An arginine on a helix, next to a histidine, marked one side of the site studied here; a stretch near the N-terminus, bearing tryptophan, tyrosine and aspartate, formed the other. The target was the transposase IS30-like HTH domain-containing protein of Methanocorpusculum labreanum, and the binder was a nanobody. Every structure and outcome below came from a model's prediction, and none from an experiment.

Target sequence: MRHWYDFPELLDRRKLKGLVDAGLSVRELSVREGCSRQCVVTALNRHGLTAKGQRGVMPRFLGRRKG

Starting nanobody: QVQLVESGGGPVEAGGSLRLSCAASGRTGSIPLLAWFRQAPGKEREFLSVLSWSSGVTSIADSVKGRFTMSRDPAKITVYLQMNGLKPEDTAVYYCAAETFDSGGYIGGEGAYDDWGQGTQVTVSS

Modelled complex:
């Protein structure tokens, strides 16, 4: 089983941010990477990024980014 | 608990190179992420890079991209930071850190990492 950190474009923040900035949604990232939407959301959260189609996540994760 | 020991620091002239090592021991069977941070005097710890142990995939901070590279030795639980083109502003204590449990935190933040080494000093003279 591959984890989010085993996907080069998901672990490399620069690459992932580039895809997010280009407007790829969570679904589009999931299809592109060949991994679940959960896998993509996990990667986005671990990098402090948000993509289209990602819901209800930002307020809870702001405190974790400081910790 | 994972024990981390950094080595390879020391004095170096501007423009020079160093390779830092971080050897892991203890409960190493579930280390998904290993990272390098540094702390210059009077500053907060700065994220430099992270490596996925299982795949060897890395991410490097923009501030050191093109000069620093992270790698691993698959034969042992050891990661490296290759530092080229060193500048006086790279002078800092360099730390290795491991995430051994899912913290859910931002991986560029020190709070995401459970275990830390004591650090190795890098001093770059002009």
């Amino acid at each position: 089983m591959r984890h989010w950190y085993d996907f080069p474009e998901l672990l490399d923040r620069r690459k992932l941010k580039g895809l997010v900035d280009a407007g790829l949604s969570v679904r589009e990232l999931s299809v592109r990477e060949g991994c679940s939407r959960q896998c993509v959301v996990t990667a986005l959260n671990r990098h402090g990024l948000t993509a289209k189609g990602q819901r209800g996540v930002m307020p809870r994760f702001l405190g974790r980014r400081k910790g | 608990q994972v024990q981390l020991v950094e080595s390879g620091g020391g004095p170096v002239e501007a423009g020079g190179s160093l390779r830092l090592s971080c050897a892991a021991s203890g409960r190493t069977g579930s280390i998904p992420l290993l990272a390098w941070f540094r702390q210059a005097p009077g500053k907060e710890r700065e994220f430099l890079s992270v490596l996925s142990w299982s795949s060897g995939v890395t991410s490097i901070a923009d501030s050191v991209k093109g000069r620093f590279t992270m790698s691993r030795d698959p034969a042992k639980i050891t990661v490296y930071l290759q530092m080229n083109g060193l500048k006086p502003e790279d002078t800092a204590v360099y730390y290795c850190a491991a995430e051994t449990f899912d913290s859910g935190g931002y991986i560029g933040g020190e709070g995401a990492y459970d275990d830390w080494g004591q650090g190795t000093q890098v001093t770059v003279s002009s």

Residues were numbered sequentially along each chain, without an antibody numbering scheme. In the starting design, Pro32 and Leu33 of CDR1 rested on the target's Tyr5. CDR2 ran along the target from Tyr5 to Arg13, with Ser52 and Ser54 hydrogen-bonded to its Asp6, and CDR3 met its Trp4, Arg46 and His47. Each mutant was made from the current lead, initially this design, and compared with it.

The first mutant had arginine in place of Ser59, in CDR2, and the substitution was predicted to hurt binding. Serine had touched the target's Asp12 and hydrogen-bonded to the backbone of its Arg13. With arginine, no reliable pose emerged. A long, positive side chain may have fitted poorly so near the target's Arg13 and Arg14.

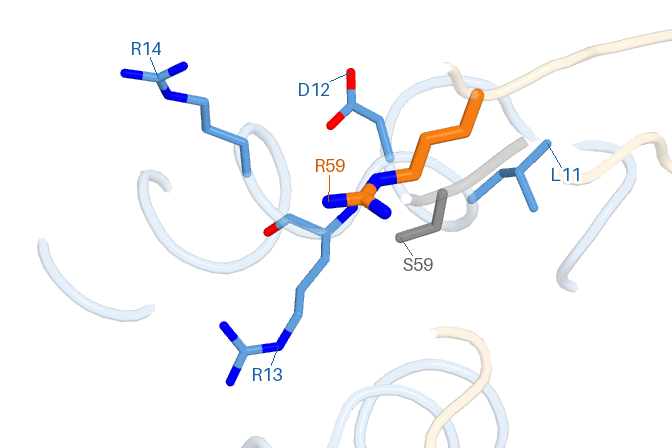
Arginine (orange, new) in place of Ser59 (gray, old), with target residues Leu11, Asp12, Arg13 and Arg14 in blue. In every panel, a dashed line is a polar contact in that particular model; some don't hold up in repeat predictions, and the text doesn't count them.

The mutant with asparagine in place of Ser54, in CDR2, was expected to bind about as strongly as the current lead. Serine's hydrogen bond to the target's Asp6 dwindled to a faint touch. Ser59 also let go of the target's Asp12, and Ile107 of its His47. These contacts seemed dispensable, perhaps because others held the same region.

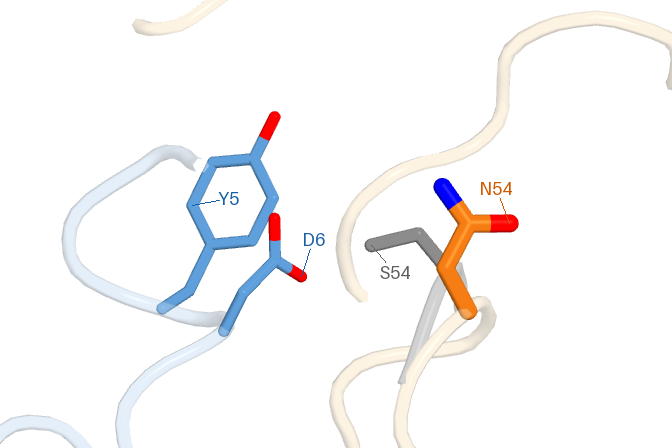
Asparagine in place of Ser54, beside target Tyr5 and Asp6.

Next to the current lead, the mutant with glutamate in place of Gly104, in CDR3, bound about equally well in the prediction. An acid might have paired with the target's Arg46, but glutamate only grazed it, as glycine had, and brushed the target's Phe61. The backbone of Ser103 gained a hydrogen bond to Arg46, while Ile107 lost its side-chain packing on target Arg46 and His47.

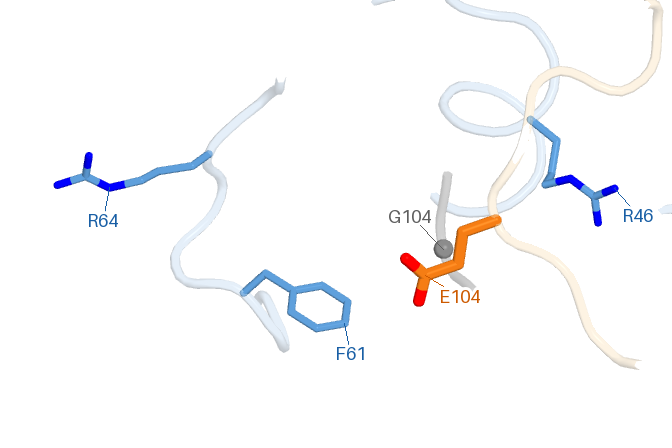
Glutamate in place of Gly104, with target Arg46, Phe61 and Arg64.

Glutamine in place of Glu99 and leucine in place of Gly111, both in CDR3, were together predicted to help binding, and this mutant became the current lead. Removing the charge at 99 broke a salt bridge to the target's Arg46, although Asp102 formed one with it in this design. The backbone hydrogen bond to Arg46 passed from Gly105 to Gly104. Position 111 had no lasting target contact before or after. The contacts did not explain the gain, and neither substitution could be credited alone.

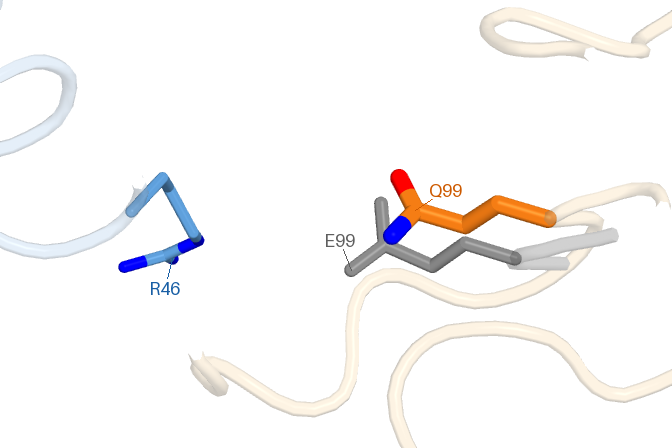
Glutamine in place of Glu99, with target Arg46.

With proline in place of Phe101, in CDR3, the nanobody was expected to bind less strongly. Neither side chain held the target, but the bonds to its Arg46 were rearranged: Asp102 lost its salt bridge and Gly104 its backbone hydrogen bond, while Gln99 and Gly105 gained hydrogen bonds. Proline restricts the backbone, so it may have bent the loop into a less suitable shape.

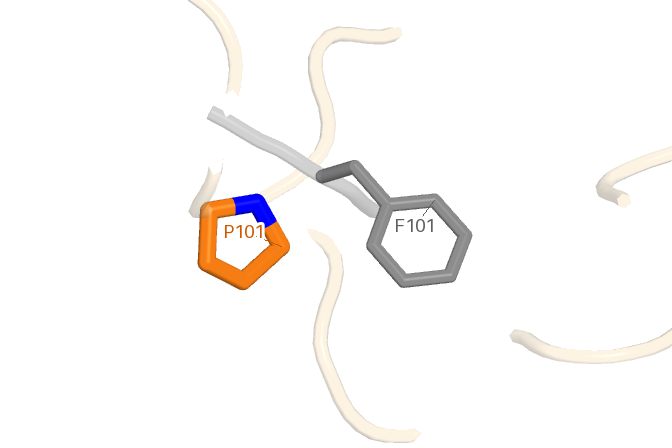
Proline in place of Phe101, with no target residue near enough to be drawn.

Compared with the current lead, a mutant with tryptophan in place of Leu33 in CDR1 and asparagine in place of Ser59 in CDR2 was modelled as binding far worse. Leucine had lain against the target's Tyr5, and serine against its Asp12 and Arg13; the mutant had no dependable pose. The bulky indole may have crowded Tyr5, but the two effects could not be separated.

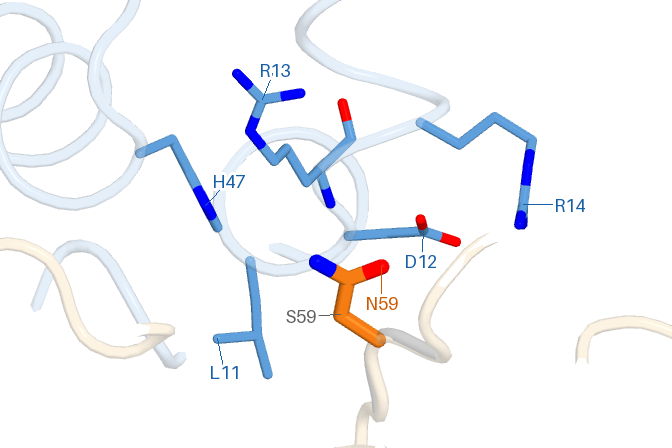
Asparagine in place of Ser59, laid onto the earlier design's pose, with target Leu11 to Arg14 and His47.

Alanine in place of Tyr106, in CDR3, seemed not to matter for predicted binding. Tyrosine had packed against the target's His47, whereas alanine only skimmed its Asn45 and Arg46. Since a whole ring could go at no evident cost, it had probably contributed little on balance.

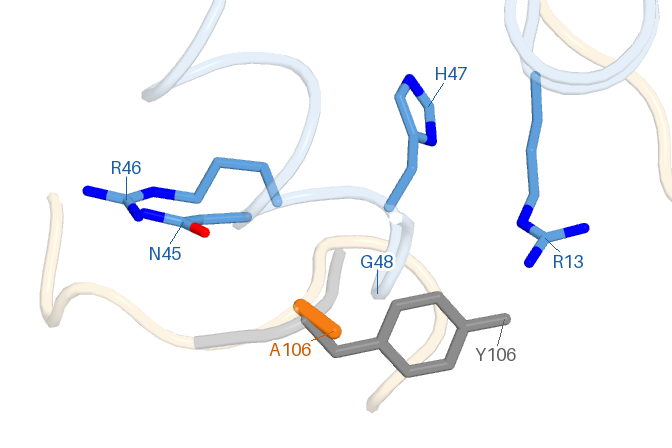
Alanine in place of Tyr106, with target Arg13 and Asn45 to Gly48.

The CDR3 mutant with arginine in place of Tyr106 and tyrosine in place of Ile107 was expected to bind much less strongly. Both original residues had touched the target's His47, and Ile107 had also packed against its Trp4 and made a backbone-to-backbone hydrogen bond with its Arg46. The mutant could not be placed with confidence. Positive charge near Arg46, excess bulk at 107, or both could have been responsible.

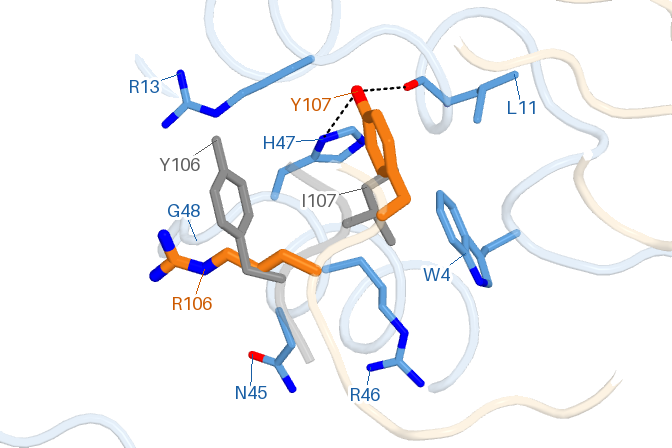
Arginine in place of Tyr106 and tyrosine in place of Ile107, with target Trp4, Arg46, His47 and nearby residues.

Set beside the current lead, the mutant with leucine in place of Tyr106 bound better in the prediction, and it took over as lead. Leucine packed against the target's His47 just as tyrosine had, so the contacts alone did not explain the improvement. A medium-sized aliphatic side chain plausibly fitted more easily than the ring while covering surface that alanine could not reach.

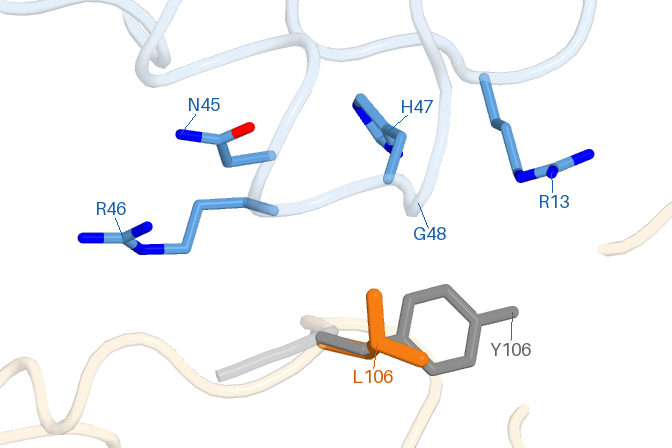
Leucine in place of Tyr106, with target Arg13 and Asn45 to Gly48.

Isoleucine in place of Val57, in CDR2, made little difference to predicted binding. Valine sat on the target's Pro8 and Leu11, a nonpolar patch suited to either side chain. Isoleucine kept those contacts and also reached the target's Asp6 and Phe7, but touching more residues brought no clear benefit, and valine stayed.

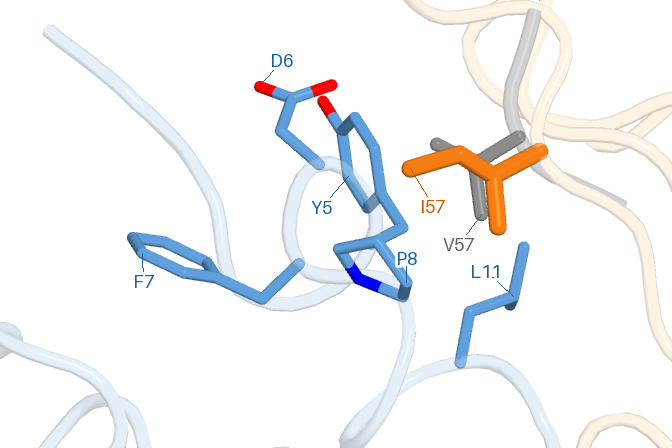
Isoleucine in place of Val57, with target Tyr5 to Pro8 and Leu11.

A mutant with tyrosine in place of Asp102 and leucine in place of Ile107, both in CDR3, was expected to bind less strongly. The salt bridge from 102 to the target's Arg46 gave way to a glancing contact, though Gln99 and Gly105 gained hydrogen bonds to that arginine. Leu107 kept the backbone bond and the packing on target Trp4 and Arg46, but missed His47. Losing the charge pair was a plausible cause, as with proline at 101, although the change at 107 could also have contributed.

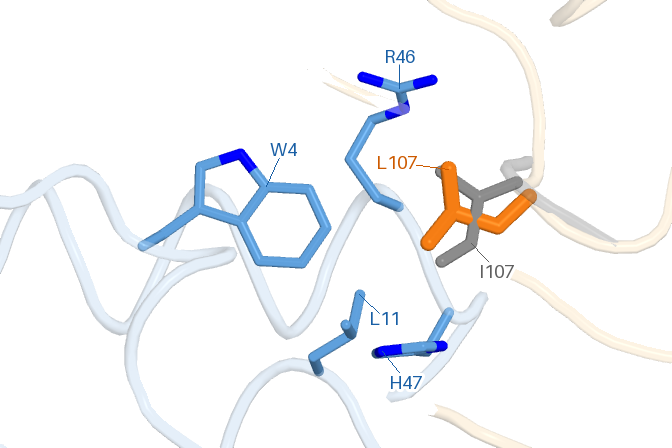
Leucine in place of Ile107, with target Trp4, Leu11, Arg46 and His47.

Relative to the current lead, phenylalanine in place of Leu106 with leucine in place of Ile107 gave far worse predicted binding. The ring settled on the target's Gly48 instead of its His47, and Leu107 again kept target Trp4 and Arg46 without reaching His47. Neither CDR3 position now covered the histidine, which may explain the size of the loss; neither substitution was tested alone.

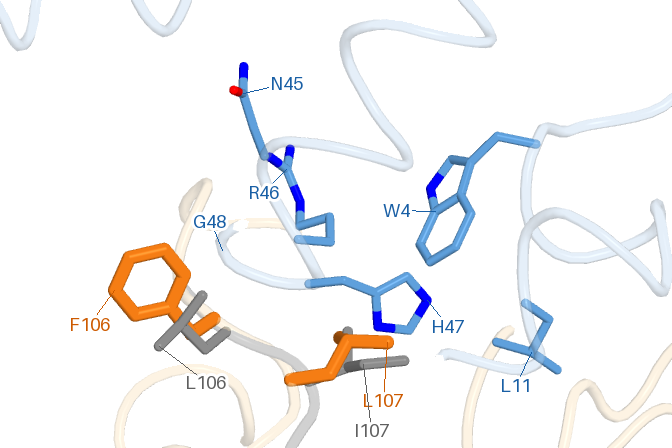
Phenylalanine in place of Leu106 and leucine in place of Ile107, with target Trp4, Leu11 and Asn45 to Gly48.

Aspartate in place of Ser59 in CDR2, with aspartate in place of Gly104 in CDR3, appeared to leave predicted binding about the same. Ser59 had by then been resting on the target's Leu11 and Asp12. Aspartate added packing and a hydrogen bond to the backbone of target Arg13, but brought like charge near Asp12, and these effects may have cancelled. Asp104 only grazed the target's Arg46, as glutamate had. Ser103 again gained a backbone bond to that arginine, and Ile107 slipped off target His47.

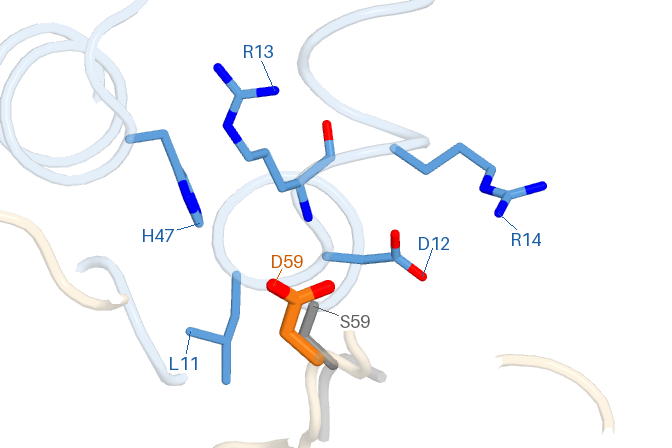
Aspartate in place of Ser59, with target Leu11 to Arg14 and His47.

The mutant with threonine in place of Ser52, in CDR2, was expected to bind less strongly. Serine had packed against the target's Tyr5 and hydrogen-bonded to its Asp6. Threonine stayed on Tyr5 and bonded to its backbone, but lost Asp6. The extra methyl group may have turned the hydroxyl away from the carboxylate, suggesting little spare room here.

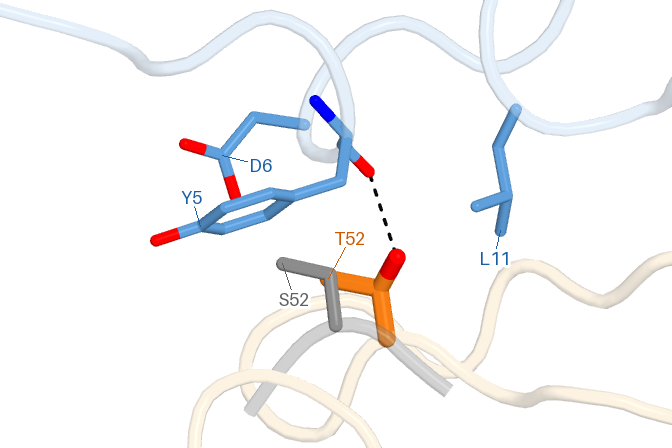
Threonine in place of Ser52, with target Tyr5, Asp6 and Leu11.

Against the current lead, the mutant with arginine in place of Pro32, in CDR1, was predicted to bind far better, and it became the new lead. Both residues packed on the target's Tyr5, and Leu106 now also touched the target's Arg46. Arginine can lay its long chain and charged end across an aromatic ring, and removing proline may have relaxed the loop. Both explanations were inferences, since the contacts changed little for so large a gain.

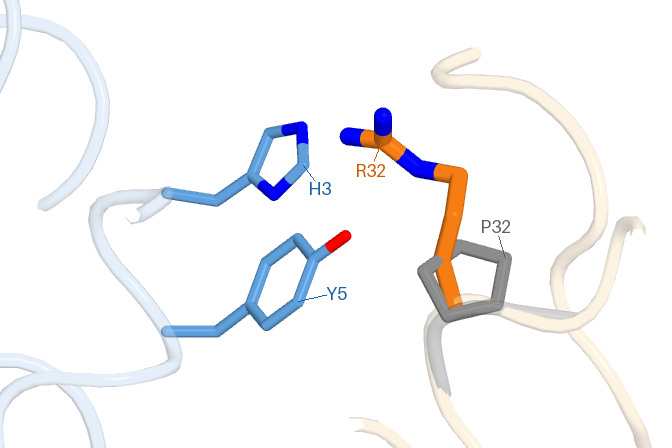
Arginine in place of Pro32, with target His3 and Tyr5.

Threonine in place of Ser103, in CDR3, seemed not to affect predicted binding. Neither residue kept a stable contact with the target, so the added methyl group presumably had nothing to gain or disturb.

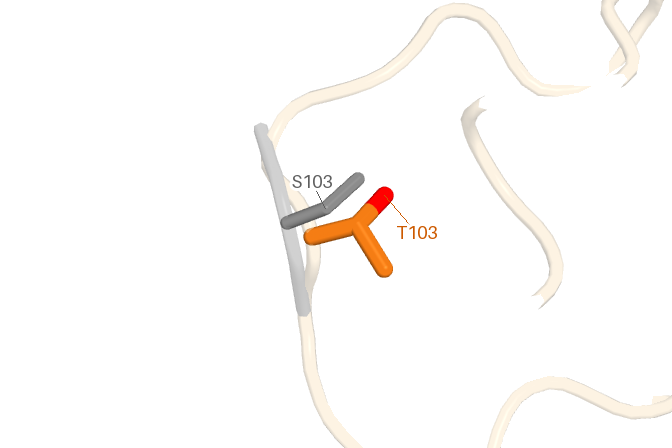
Threonine in place of Ser103, with no target residue close enough to show.

With isoleucine in place of Val57 in CDR2 and glutamate in place of Gln99 in CDR3, the nanobody was expected to bind about as strongly. Isoleucine again spread onto the target's Asp6 and Phe7. Glutamate restored its salt bridge to the target's Arg46, which gained a backbone bond from Gly105 and packing from Ile107. However, that arginine lost Leu106 and lay near the like charge of the binder's Arg32. The exchanges apparently balanced, and glutamine was kept.

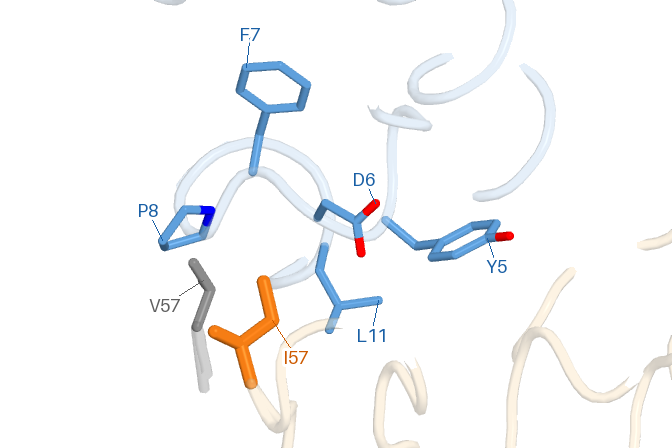
Isoleucine in place of Val57, near target Asp6, Phe7, Pro8 and Leu11.

Next to the current lead, a mutant with asparagine in place of Ser52 in CDR2 and methionine in place of Leu106 in CDR3 bound far worse in the model. Asn52 hydrogen-bonded to the target's Asp6 and Tyr5 backbone but no longer packed on the tyrosine. Met106 gave up leucine's hold on target Arg46 and His47, only skirting Asn45, Arg46 and Gly48. The pose shifted, parting Val50 from target Leu11, and Ser54 and Ser55 from their bonds to Asp6. Either substitution could have displaced the nanobody.

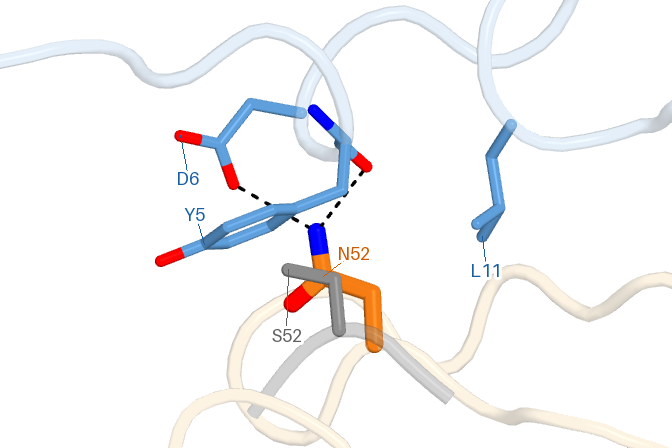
Asparagine in place of Ser52, with target Tyr5, Asp6 and Leu11.

Isoleucine in place of Val57, tried alone on the lead carrying Arg32, again seemed not to matter for predicted binding. It added the target's Asp6 and Phe7 to valine's contacts with Pro8 and Leu11. Valine apparently already covered the useful part of this patch.

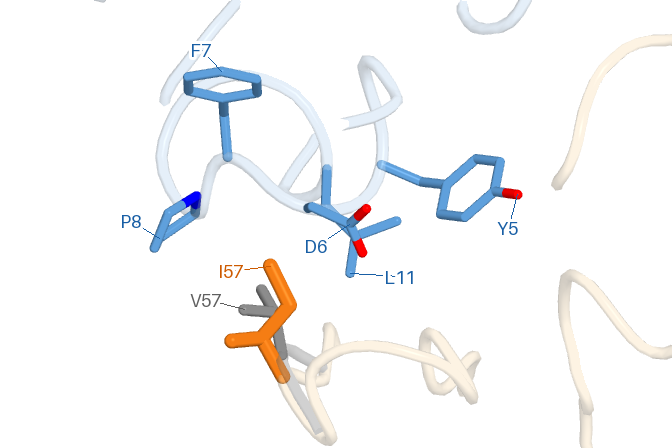
Isoleucine in place of Val57, beside target Tyr5 to Pro8 and Leu11.

The best design overall carried arginine in place of Pro32, glutamine in place of Glu99, leucine in place of Tyr106 and leucine in place of Gly111. It was predicted to bind far better than the starting nanobody, and its interface was modelled with confidence.

Final sequence: QVQLVESGGGPVEAGGSLRLSCAASGRTGSIRLLAWFRQAPGKEREFLSVLSWSSGVTSIADSVKGRFTMSRDPAKITVYLQMNGLKPEDTAVYYCAAQTFDSGGLIGGELAYDDWGQGTQVTVSS

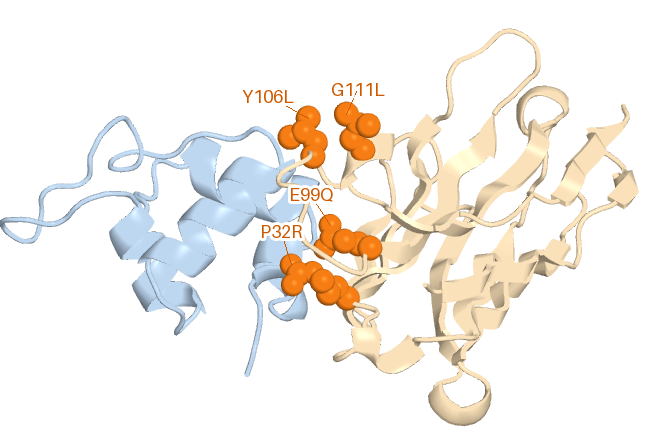
The whole final complex, with the target pale blue, the binder pale orange and side chains differing from the start as orange spheres.

For this target, the predictions favored a binder that covered both sides of the site. The target's Tyr5 was best served by arginine at 32, beside leucine at 33. Its Asp6 took hydrogen bonds from serines at 52, 54 and 55, with 52 less tolerant of change than 54. Its Pro8 and Leu11 suited valine or isoleucine at 57, with Val50 and a small residue at 59 also resting on Leu11.

On the other side, the predictions favored aspartate at 102 to pair with the target's Arg46, leucine at 106 against its Arg46 and His47, and isoleucine at 107 against its Trp4 and His47, with a backbone bond to Arg46. Extra acids at 99 or 104 brought no evident gain. The predictions argued against arginine at 59, threonine at 52 and proline at 101. They also cautioned against tryptophan at 33, asparagine at 52, and replacing Asp102 or Ile107, although those substitutions were seen only in pairs.